Engineer: This site on LNTX8, a long neurotoxin from Ophiophagus hannah, mixes charged side chains, exposed backbone and small hydrophobic patches. How does an antibody Fv satisfy all three?
The target: TKCYKTGERIISETCPPGQDLCYMKTWCDVFCGSRGRVVELGCTATCPTVKPHEQITCCSTDNCNPHPKMKQR
The starting Fv: VH: EVQLLQSGAELVRPGALVKLSCKASGFDIILFVHHWVKQRPEQGLEWFGWINPQDDKTIYDPKFQGKASITADTSSNTAYLQLSSLTSEDTAVYYCAGTRFGTTYLDYWGQGTSVTVSS VL: DVLMTQTPLSLPVSLGDQASISCRSSQSLLDSRGINLLEWYLQKPGQSPKLLIYKGSTRASGVPDRFSGSGSGTDFTLKISRVEAEDLGVYYCFQGFQLPHTFGGGTKLEIK

This is the structural model for those sequences.
Amino acid sequence: TKCYKTGERIISETCPPGQDLCYMKTWCDVFCGSRGRVVELGCTATCPTVKPHEQITCCSTDNCNPHPKMKQR
Amino acid sequence: EVQLLQSGAELVRPGALVKLSCKASGFDIILFVHHWVKQRPEQGLEWFGWINPQDDKTIYDPKFQGKASITADTSSNTAYLQLSSLTSEDTAVYYCAGTRFGTTYLDYWGQGTSVTVSS
Amino acid sequence: DVLMTQTPLSLPVSLGDQASISCRSSQSLLDSRGINLLEWYLQKPGQSPKLLIYKGSTRASGVPDRFSGSGSGTDFTLKISRVEAEDLGVYYCFQGFQLPHTFGGGTKLEIK
Repeated sequence: TKCYKTGERIISETCPPGQDLCYMKTWCDVFCGSRGRVVELGCTATCPTVKPHEQITCCSTDNCNPHPKMKQR
Repeated sequence: EVQLLQSGAELVRPGALVKLSCKASGFDIILFVHHWVKQRPEQGLEWFGWINPQDDKTIYDPKFQGKASITADTSSNTAYLQLSSLTSEDTAVYYCAGTRFGTTYLDYWGQGTSVTVSS
Repeated sequence: DVLMTQTPLSLPVSLGDQASISCRSSQSLLDSRGINLLEWYLQKPGQSPKLLIYKGSTRASGVPDRFSGSGSGTDFTLKISRVEAEDLGVYYCFQGFQLPHTFGGGTKLEIK
């Protein structure tokens, strides 16, 4: 499975063996009102449990986790 | 290699408009807040605004509202600064700088663009 | 606006000297987590600024350990234990606590 991953750039990469899900995790830091929520993308084996102020979405098809502003093509 | 590359020097007349660019390579601007900083000749640094490329929301120092317009284009990975109604007070070097979401410091800086307003 | 006052404005030194630069803010820079949103930047002649210290005392990657930051709240100090030629330039403190963000007026570190 290929997933988008955040680092310095957003890159689509083949996930390591055993990590067949893509995820998008978002949360608000102290600047959320002025500079927006933090977005993290990557691969995972199972959809993790997140803290109460965090949101996560998991999916199983290639590149199913694009950044919310990024166009899917 | 992470880099912010700014557009070249501008020599302009009073009252003109100029648009400066700040192109990112090695990182995606959507993951960063982009700041603009002014430095007049032989003077200190002055922060005056930022943009969130995710939603194009801008925040300006009130002293620069109406003077500066900050935009971003995630498809070209470039932030922009437009300066209008130029006067001699606008003669300065203008820096772009980036802060990764989740942090607070200005980690990446462009090389600066010199704007000279001559009458 | 948060006023950032640096002293001294000019700091002449000999190579190998210890240097100390003060930054005071008009209000506390501690956020709700107890983190000081205060940074130090160095601008060498003809160059863009470079991050040295963030969170008041944490050195940025690649910054030599002769640089140290201390202080909290409203009173901060940058120290250079043994000044080298590459350390010359203008030092700025910066607050990221409140909009608009503000720099101190700068301290020029120069050879006597």

Analyst: All structures and outcomes here are computed, not measured. H: and L: mark heavy and light chain residues, target residues have no prefix, and numbering is sequential along each chain. At the start, CDR-H1 lies along E8, R9 and I10, while CDR-H2 and CDR-H3 flank R35.

Engineer: We compare each round with the best design so far. True or false: H:R100→W weakens predicted binding.

Analyst: True, it becomes weaker. This CDR-H3 arginine hydrogen-bonds to the G7 backbone, and with tryptophan the complex cannot be placed reliably. A rigid, neutral ring probably suits this polar spot poorly.

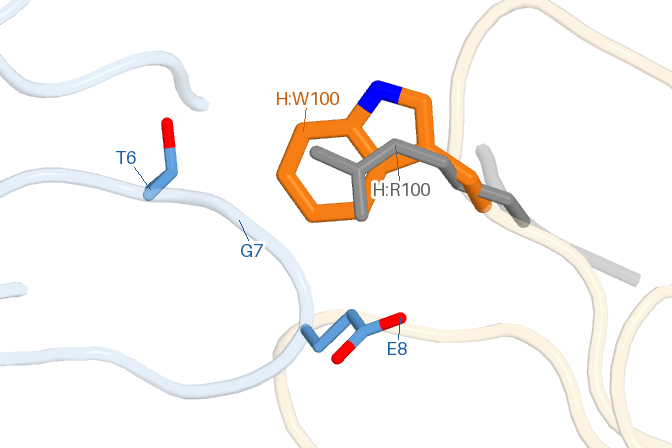
H:R100→W beside T6, G7 and E8, with the old side chain gray, the new one orange and target residues blue. Only one of the repeated predictions is pictured each time, with dashes for its possible hydrogen bonds; the text counts only contacts that most of the models share.

Engineer: Does H:F32→Y/H:P53→A make the Fv stickier in the model?

Analyst: No, about equally sticky. In CDR-H1, H:F32 only grazes E8, whereas tyrosine hydrogen-bonds to it. However, H:Y108 loses its own bond to E8, so this may be an even trade. In CDR-H2, proline and alanine both just brush K69.

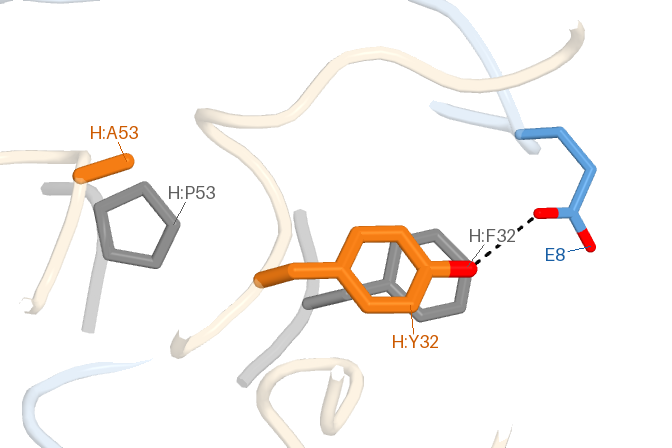
H:F32→Y/H:P53→A, shown with E8.

Engineer: What is the expected outcome of H:F27→E/L:L37→Y?

Analyst: Likely impaired binding, with no dependable pose. H:F27 in CDR-H1 rests against E8, so glutamate there could bring like charges together. L:L37 in CDR-L1 has no steady contact to lose, but this round cannot separate the two substitutions.

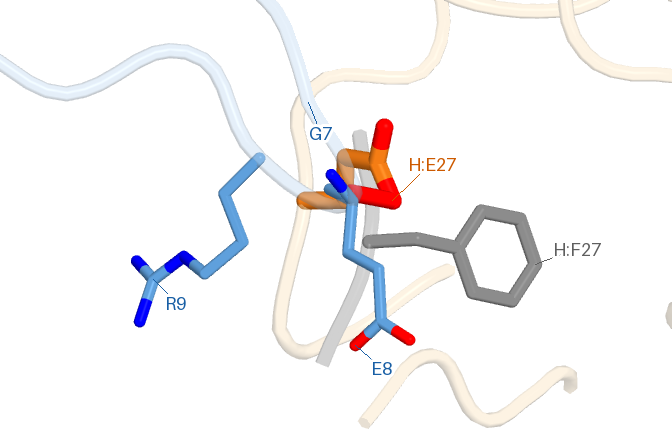
H:F27→E near G7, E8 and R9.

Engineer: Might H:P53→A alone be expected to bind more poorly?

Analyst: No, binding should be similar. Unlike proline, alanine has a backbone NH, and its backbone now hydrogen-bonds to K69. H:Q54 also bonds to H67, and H:T74 meets K69. These additions bring no clear benefit, so we keep the starting design.

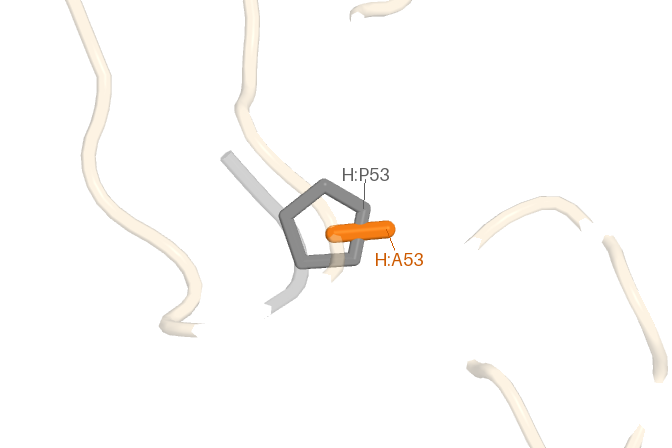
H:P53→A, with no target residue close enough to be drawn.

Engineer: True or false: H:F101→I weakens predicted binding.

Analyst: False, it becomes stronger. In CDR-H3, phenylalanine touches both R35 and V38, while isoleucine keeps only V38. Meanwhile L:R33 reaches V30 and L:L37 reaches F31. The smaller hydrophobic side chain may let the light chain settle closer. This becomes the best design so far.

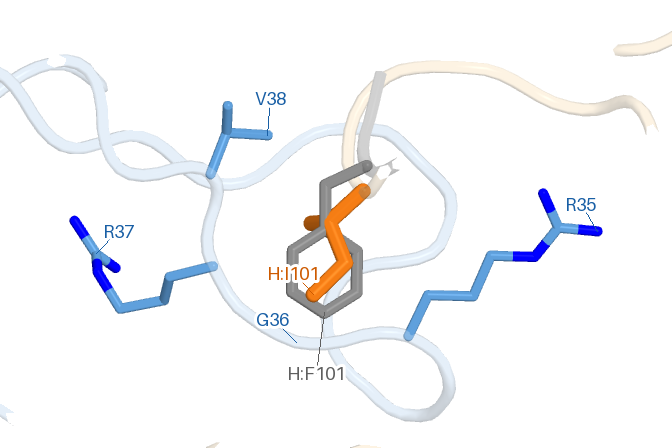
H:F101→I beside R35, G36, R37 and V38.

Engineer: Is H:F27→H/H:R100→Y predicted to make it stickier?

Analyst: No, far less sticky, and the pose becomes uncertain. H:F27 leans on E8, and H:R100 now forms a salt bridge with E8 besides its bond to G7. Tyrosine cannot supply that charge, and histidine is a smaller, more polar ring than phenylalanine. Either loss could matter.

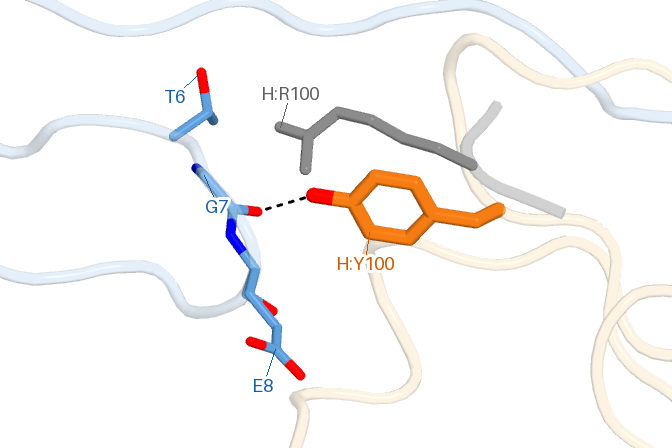
H:R100→Y near T6, G7 and E8.

Engineer: Give me the expected outcome of H:L31→S/L:L37→V.

Analyst: Likely severely impaired, with no trustworthy placement of the Fv. H:L31 in CDR-H1 covers R9 and I10, and L:L37 lies against F31. Both side chains get shorter, plausibly giving up hydrophobic contact in two places at once.

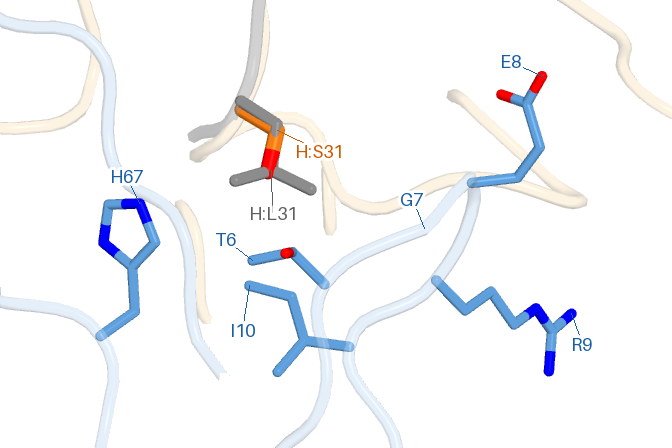
H:L31→S with T6, G7, E8, R9, I10 and H67.

Engineer: Might H:L31→R/H:N52→Q be expected to bind more poorly?

Analyst: Yes, poorer binding is expected. H:R31 keeps I10, exchanges R9 for T6 and hydrogen-bonds to the G7 and V39 backbones, but H:R100 loses its G7 bond. The arginines may be competing. In CDR-H2, glutamine preserves asparagine's bond to the R35 backbone. Even a new salt bridge from H:D56 to K69 does not rescue the design.

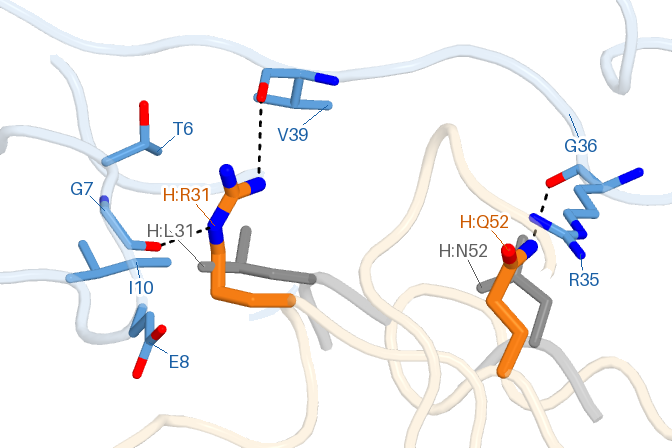
H:L31→R/H:N52→Q among T6, G7, E8, I10, R35, G36 and V39.

Engineer: True or false: H:T104→S/L:L99→E weakens predicted binding.

Analyst: False, it becomes stronger, and we carry both forward. Serine in CDR-H3 retains threonine's contact with F31. In CDR-L3, leucine has no steady partner, while glutamate skims S34 and R35, perhaps placing useful negative charge near the arginine. H:Q54 also meets K69 and H:K57 meets S34. Neither substitution can take sole credit.

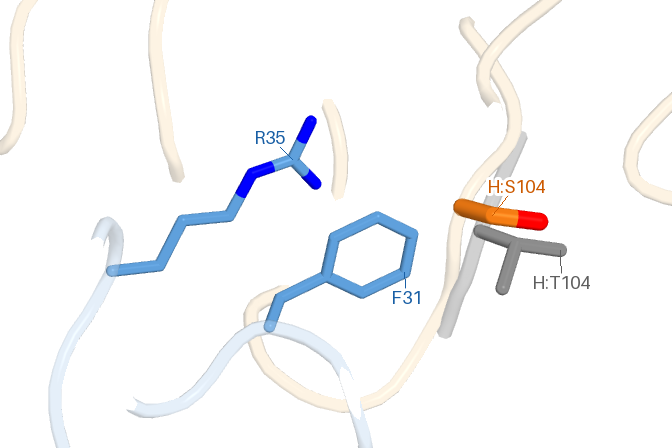
H:T104→S beside F31 and R35.

Engineer: Does H:D28→E/L:D31→Y make the modelled Fv stickier?

Analyst: No, much less sticky. H:D28 in CDR-H1 forms a salt bridge with R9 and a hydrogen bond to the I10 backbone. Glutamate keeps the backbone pairing with E8 but loses both of those, suggesting that the extra carbon misplaces the carboxylate. In CDR-L1, tyrosine covers V30 more fully than aspartate, but L:R33 loses hold of it.

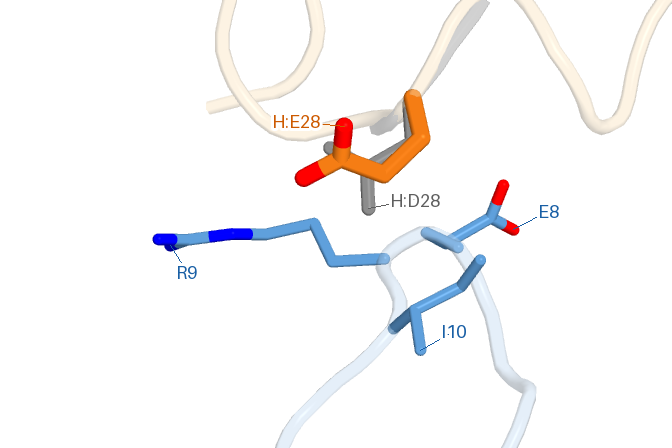
H:D28→E alongside E8, R9 and I10.

Engineer: What outcome is expected for H:W50→F/H:S104→R?

Analyst: Likely impaired. Phenylalanine in CDR-H2 still touches S34 and R35, and arginine still touches F31. L:E99 gains a bond to S34, while H:Q54 lets go of K69 and H:K57 of S34. The contacts explain little, though a smaller ring or positive charge near R35 could be costly.

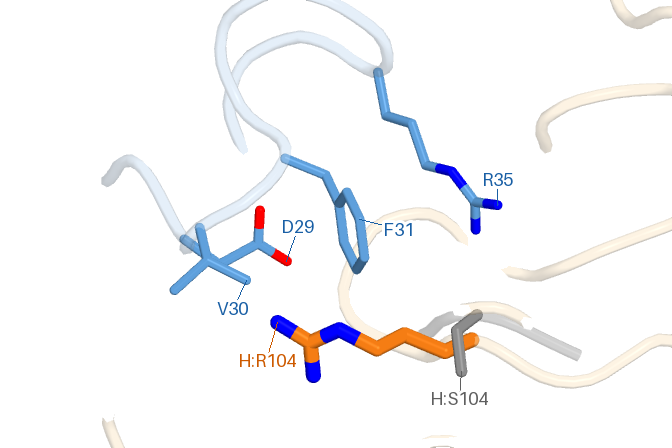
H:S104→R near D29, V30, F31 and R35.

Engineer: Might H:P53→Q/H:G102→R be expected to bind more poorly?

Analyst: Yes, it should bind worse. H:Q53 adds a backbone bond to K69. In CDR-H3, glycine only grazes D29 and V38, whereas arginine presses against W27 and V38. Yet H:R100 loses G7 and H:I101 loses V38, so the added bulk may displace its neighbours.

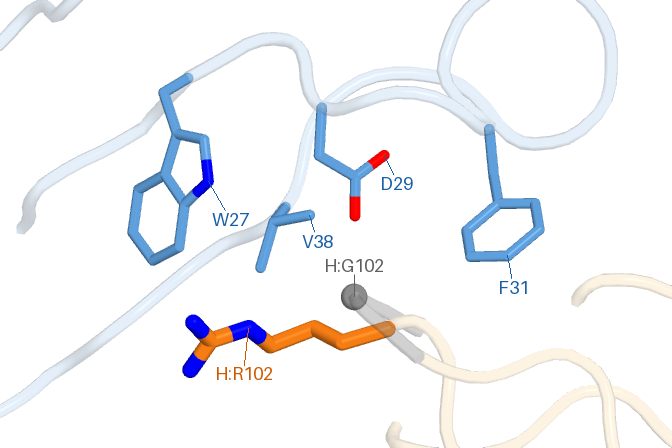
H:G102→R with W27, D29, F31 and V38.

Engineer: True or false: H:D55→E/L:H101→Q weakens predicted binding.

Analyst: False, it becomes stronger, giving a new best design so far. In CDR-H2, aspartate has no steady contact, but the longer glutamate reaches R35 and G36. H:Q54 gains bonds to H67 and the R37 backbone, and H:I30 meets I10. In CDR-L3, glutamine gives up histidine's bond to R35, and H:W50 also leaves R35. A better seated CDR-H2 may outweigh such losses, though the substitutions are not tested apart.

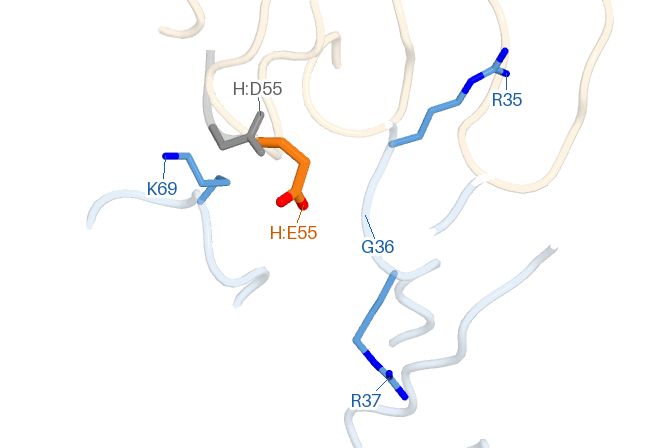
H:D55→E beside R35, G36, R37 and K69.

Engineer: Is L:L37→Y predicted to make it stickier?

Analyst: No, about as sticky, so leucine stays. Tyrosine adds V30 to the existing F31 contact, and L:F97 meets F31, but L:R33 loses V30. This tolerance points to H:F27→E as the likelier problem in round three, although the background differs.

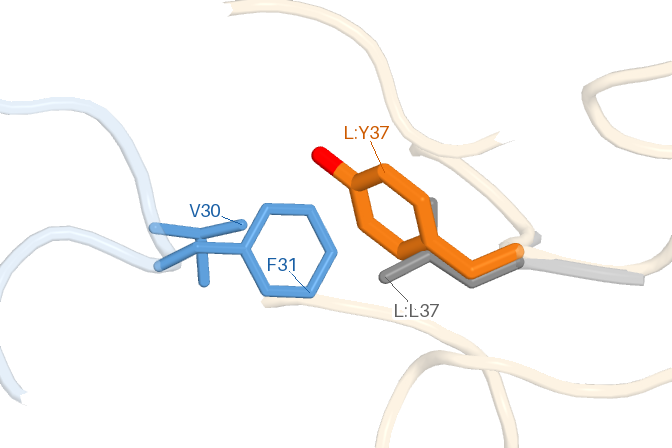
L:L37→Y against V30 and F31.

Engineer: Give me the expected outcome of H:L31→R/H:G102→I.

Analyst: Likely greatly impaired. H:R31 again bonds to the G7 and V39 backbones, and H:R100 again loses G7. H:I102 takes up V38 as H:I101 loses it, and H:E55 leaves R35. New backbone bonds from CDR-H3 to R35 suggest that the loop shifts, apparently without compensating.

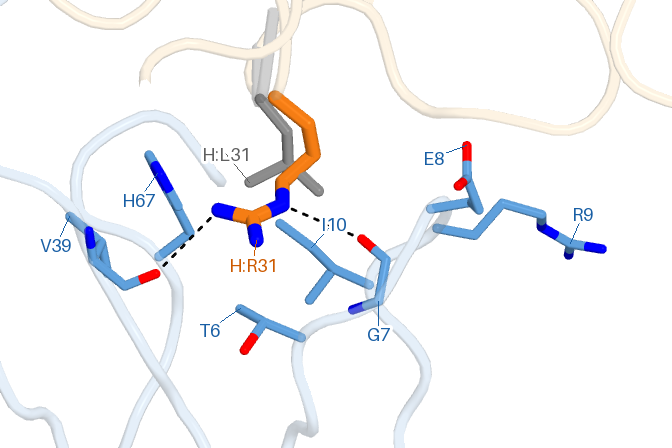
H:L31→R among T6, G7, E8, R9, I10, V39 and H67.

Engineer: Might H:V33→L/H:P53→A be expected to bind more poorly?

Analyst: No, binding should be comparable, and neither is kept. Leucine in CDR-H1 lies against R35 as valine does, and alanine again makes its backbone bond to K69. H:W50 moves from S34 to R35 while H:E55 leaves R35, which looks like a reshuffle of similar value.

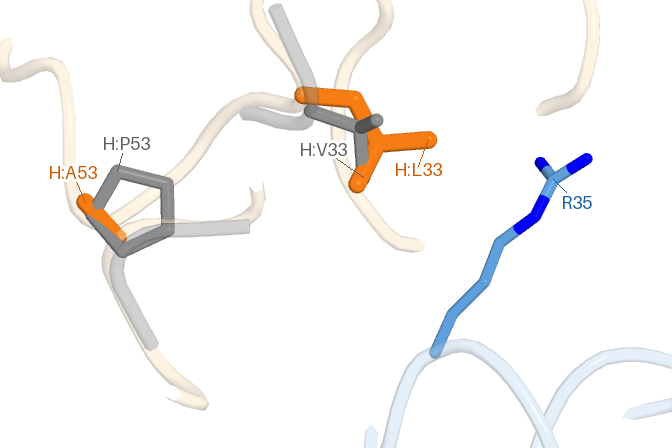
H:V33→L/H:P53→A, shown with R35.

Engineer: True or false: H:G102→H/L:E99→G weakens predicted binding.

Analyst: True, it becomes far weaker. Histidine only brushes D29, F31, R35 and V38. Once more H:R100 loses G7 and H:I101 loses V38. L:G99 removes the negative charge near R35, and L:G96 loses its backbone bond to that arginine. Crowding and lost charge may both contribute.

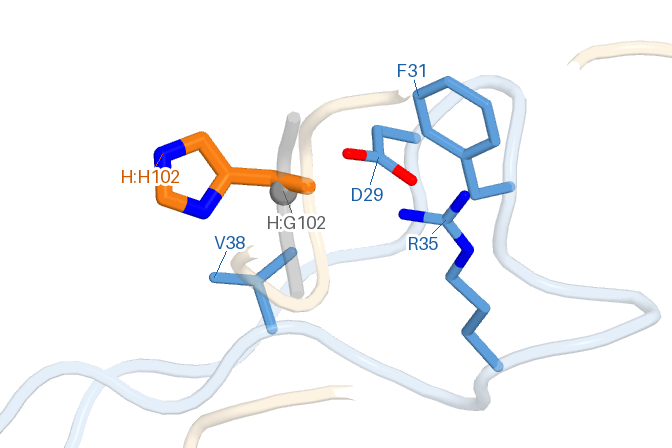
H:G102→H near D29, F31, R35 and V38.

Engineer: Which design comes out best overall?

Analyst: The one from round thirteen, carrying H:D55→E/H:F101→I/H:T104→S/L:L99→E/L:H101→Q. It is predicted to bind far better than the start, with a confidently modelled interface.
Its sequence: VH: EVQLLQSGAELVRPGALVKLSCKASGFDIILFVHHWVKQRPEQGLEWFGWINPQEDKTIYDPKFQGKASITADTSSNTAYLQLSSLTSEDTAVYYCAGTRIGTSYLDYWGQGTSVTVSS VL: DVLMTQTPLSLPVSLGDQASISCRSSQSLLDSRGINLLEWYLQKPGQSPKLLIYKGSTRASGVPDRFSGSGSGTDFTLKISRVEAEDLGVYYCFQGFQEPQTFGGGTKLEIK

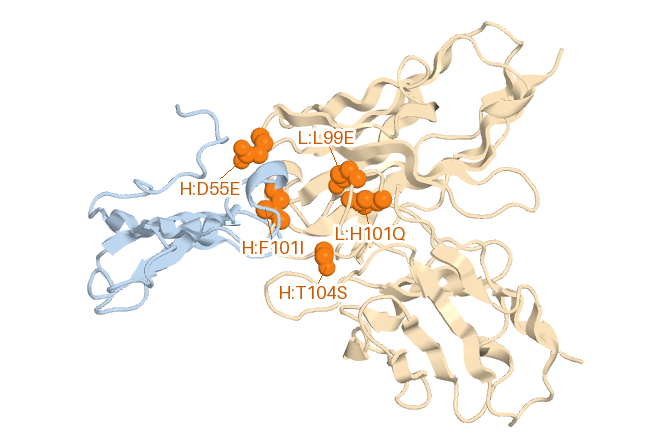
The whole final complex, with the target pale blue, the binder pale orange and side chains that differ from the start as orange spheres.

Engineer: So what does this target want from a binder?

Analyst: Along G7 to I10, the predictions favor arginine at H:100, a short acid at H:28, an aromatic at H:27 and leucine at H:31. Around R35, they favor nonpolar contact from H:33, backbone bonding through H:N52, H:T103 and L:G96, and nearby glutamates at H:55 and L:99. H:Q54 and H:D56 supply polar partners for H67 and K69. V38 suits isoleucine at H:101, and F31 suits a small residue at H:104 with leucine or tyrosine at L:37.

They disfavor aromatics at H:100, serine or arginine at H:31, and bulk in place of H:G102, although most of that evidence comes from paired substitutions. Above all, avoid new contacts that displace established ones: every variant that loses the bond from H:R100 to G7 is predicted to bind worse.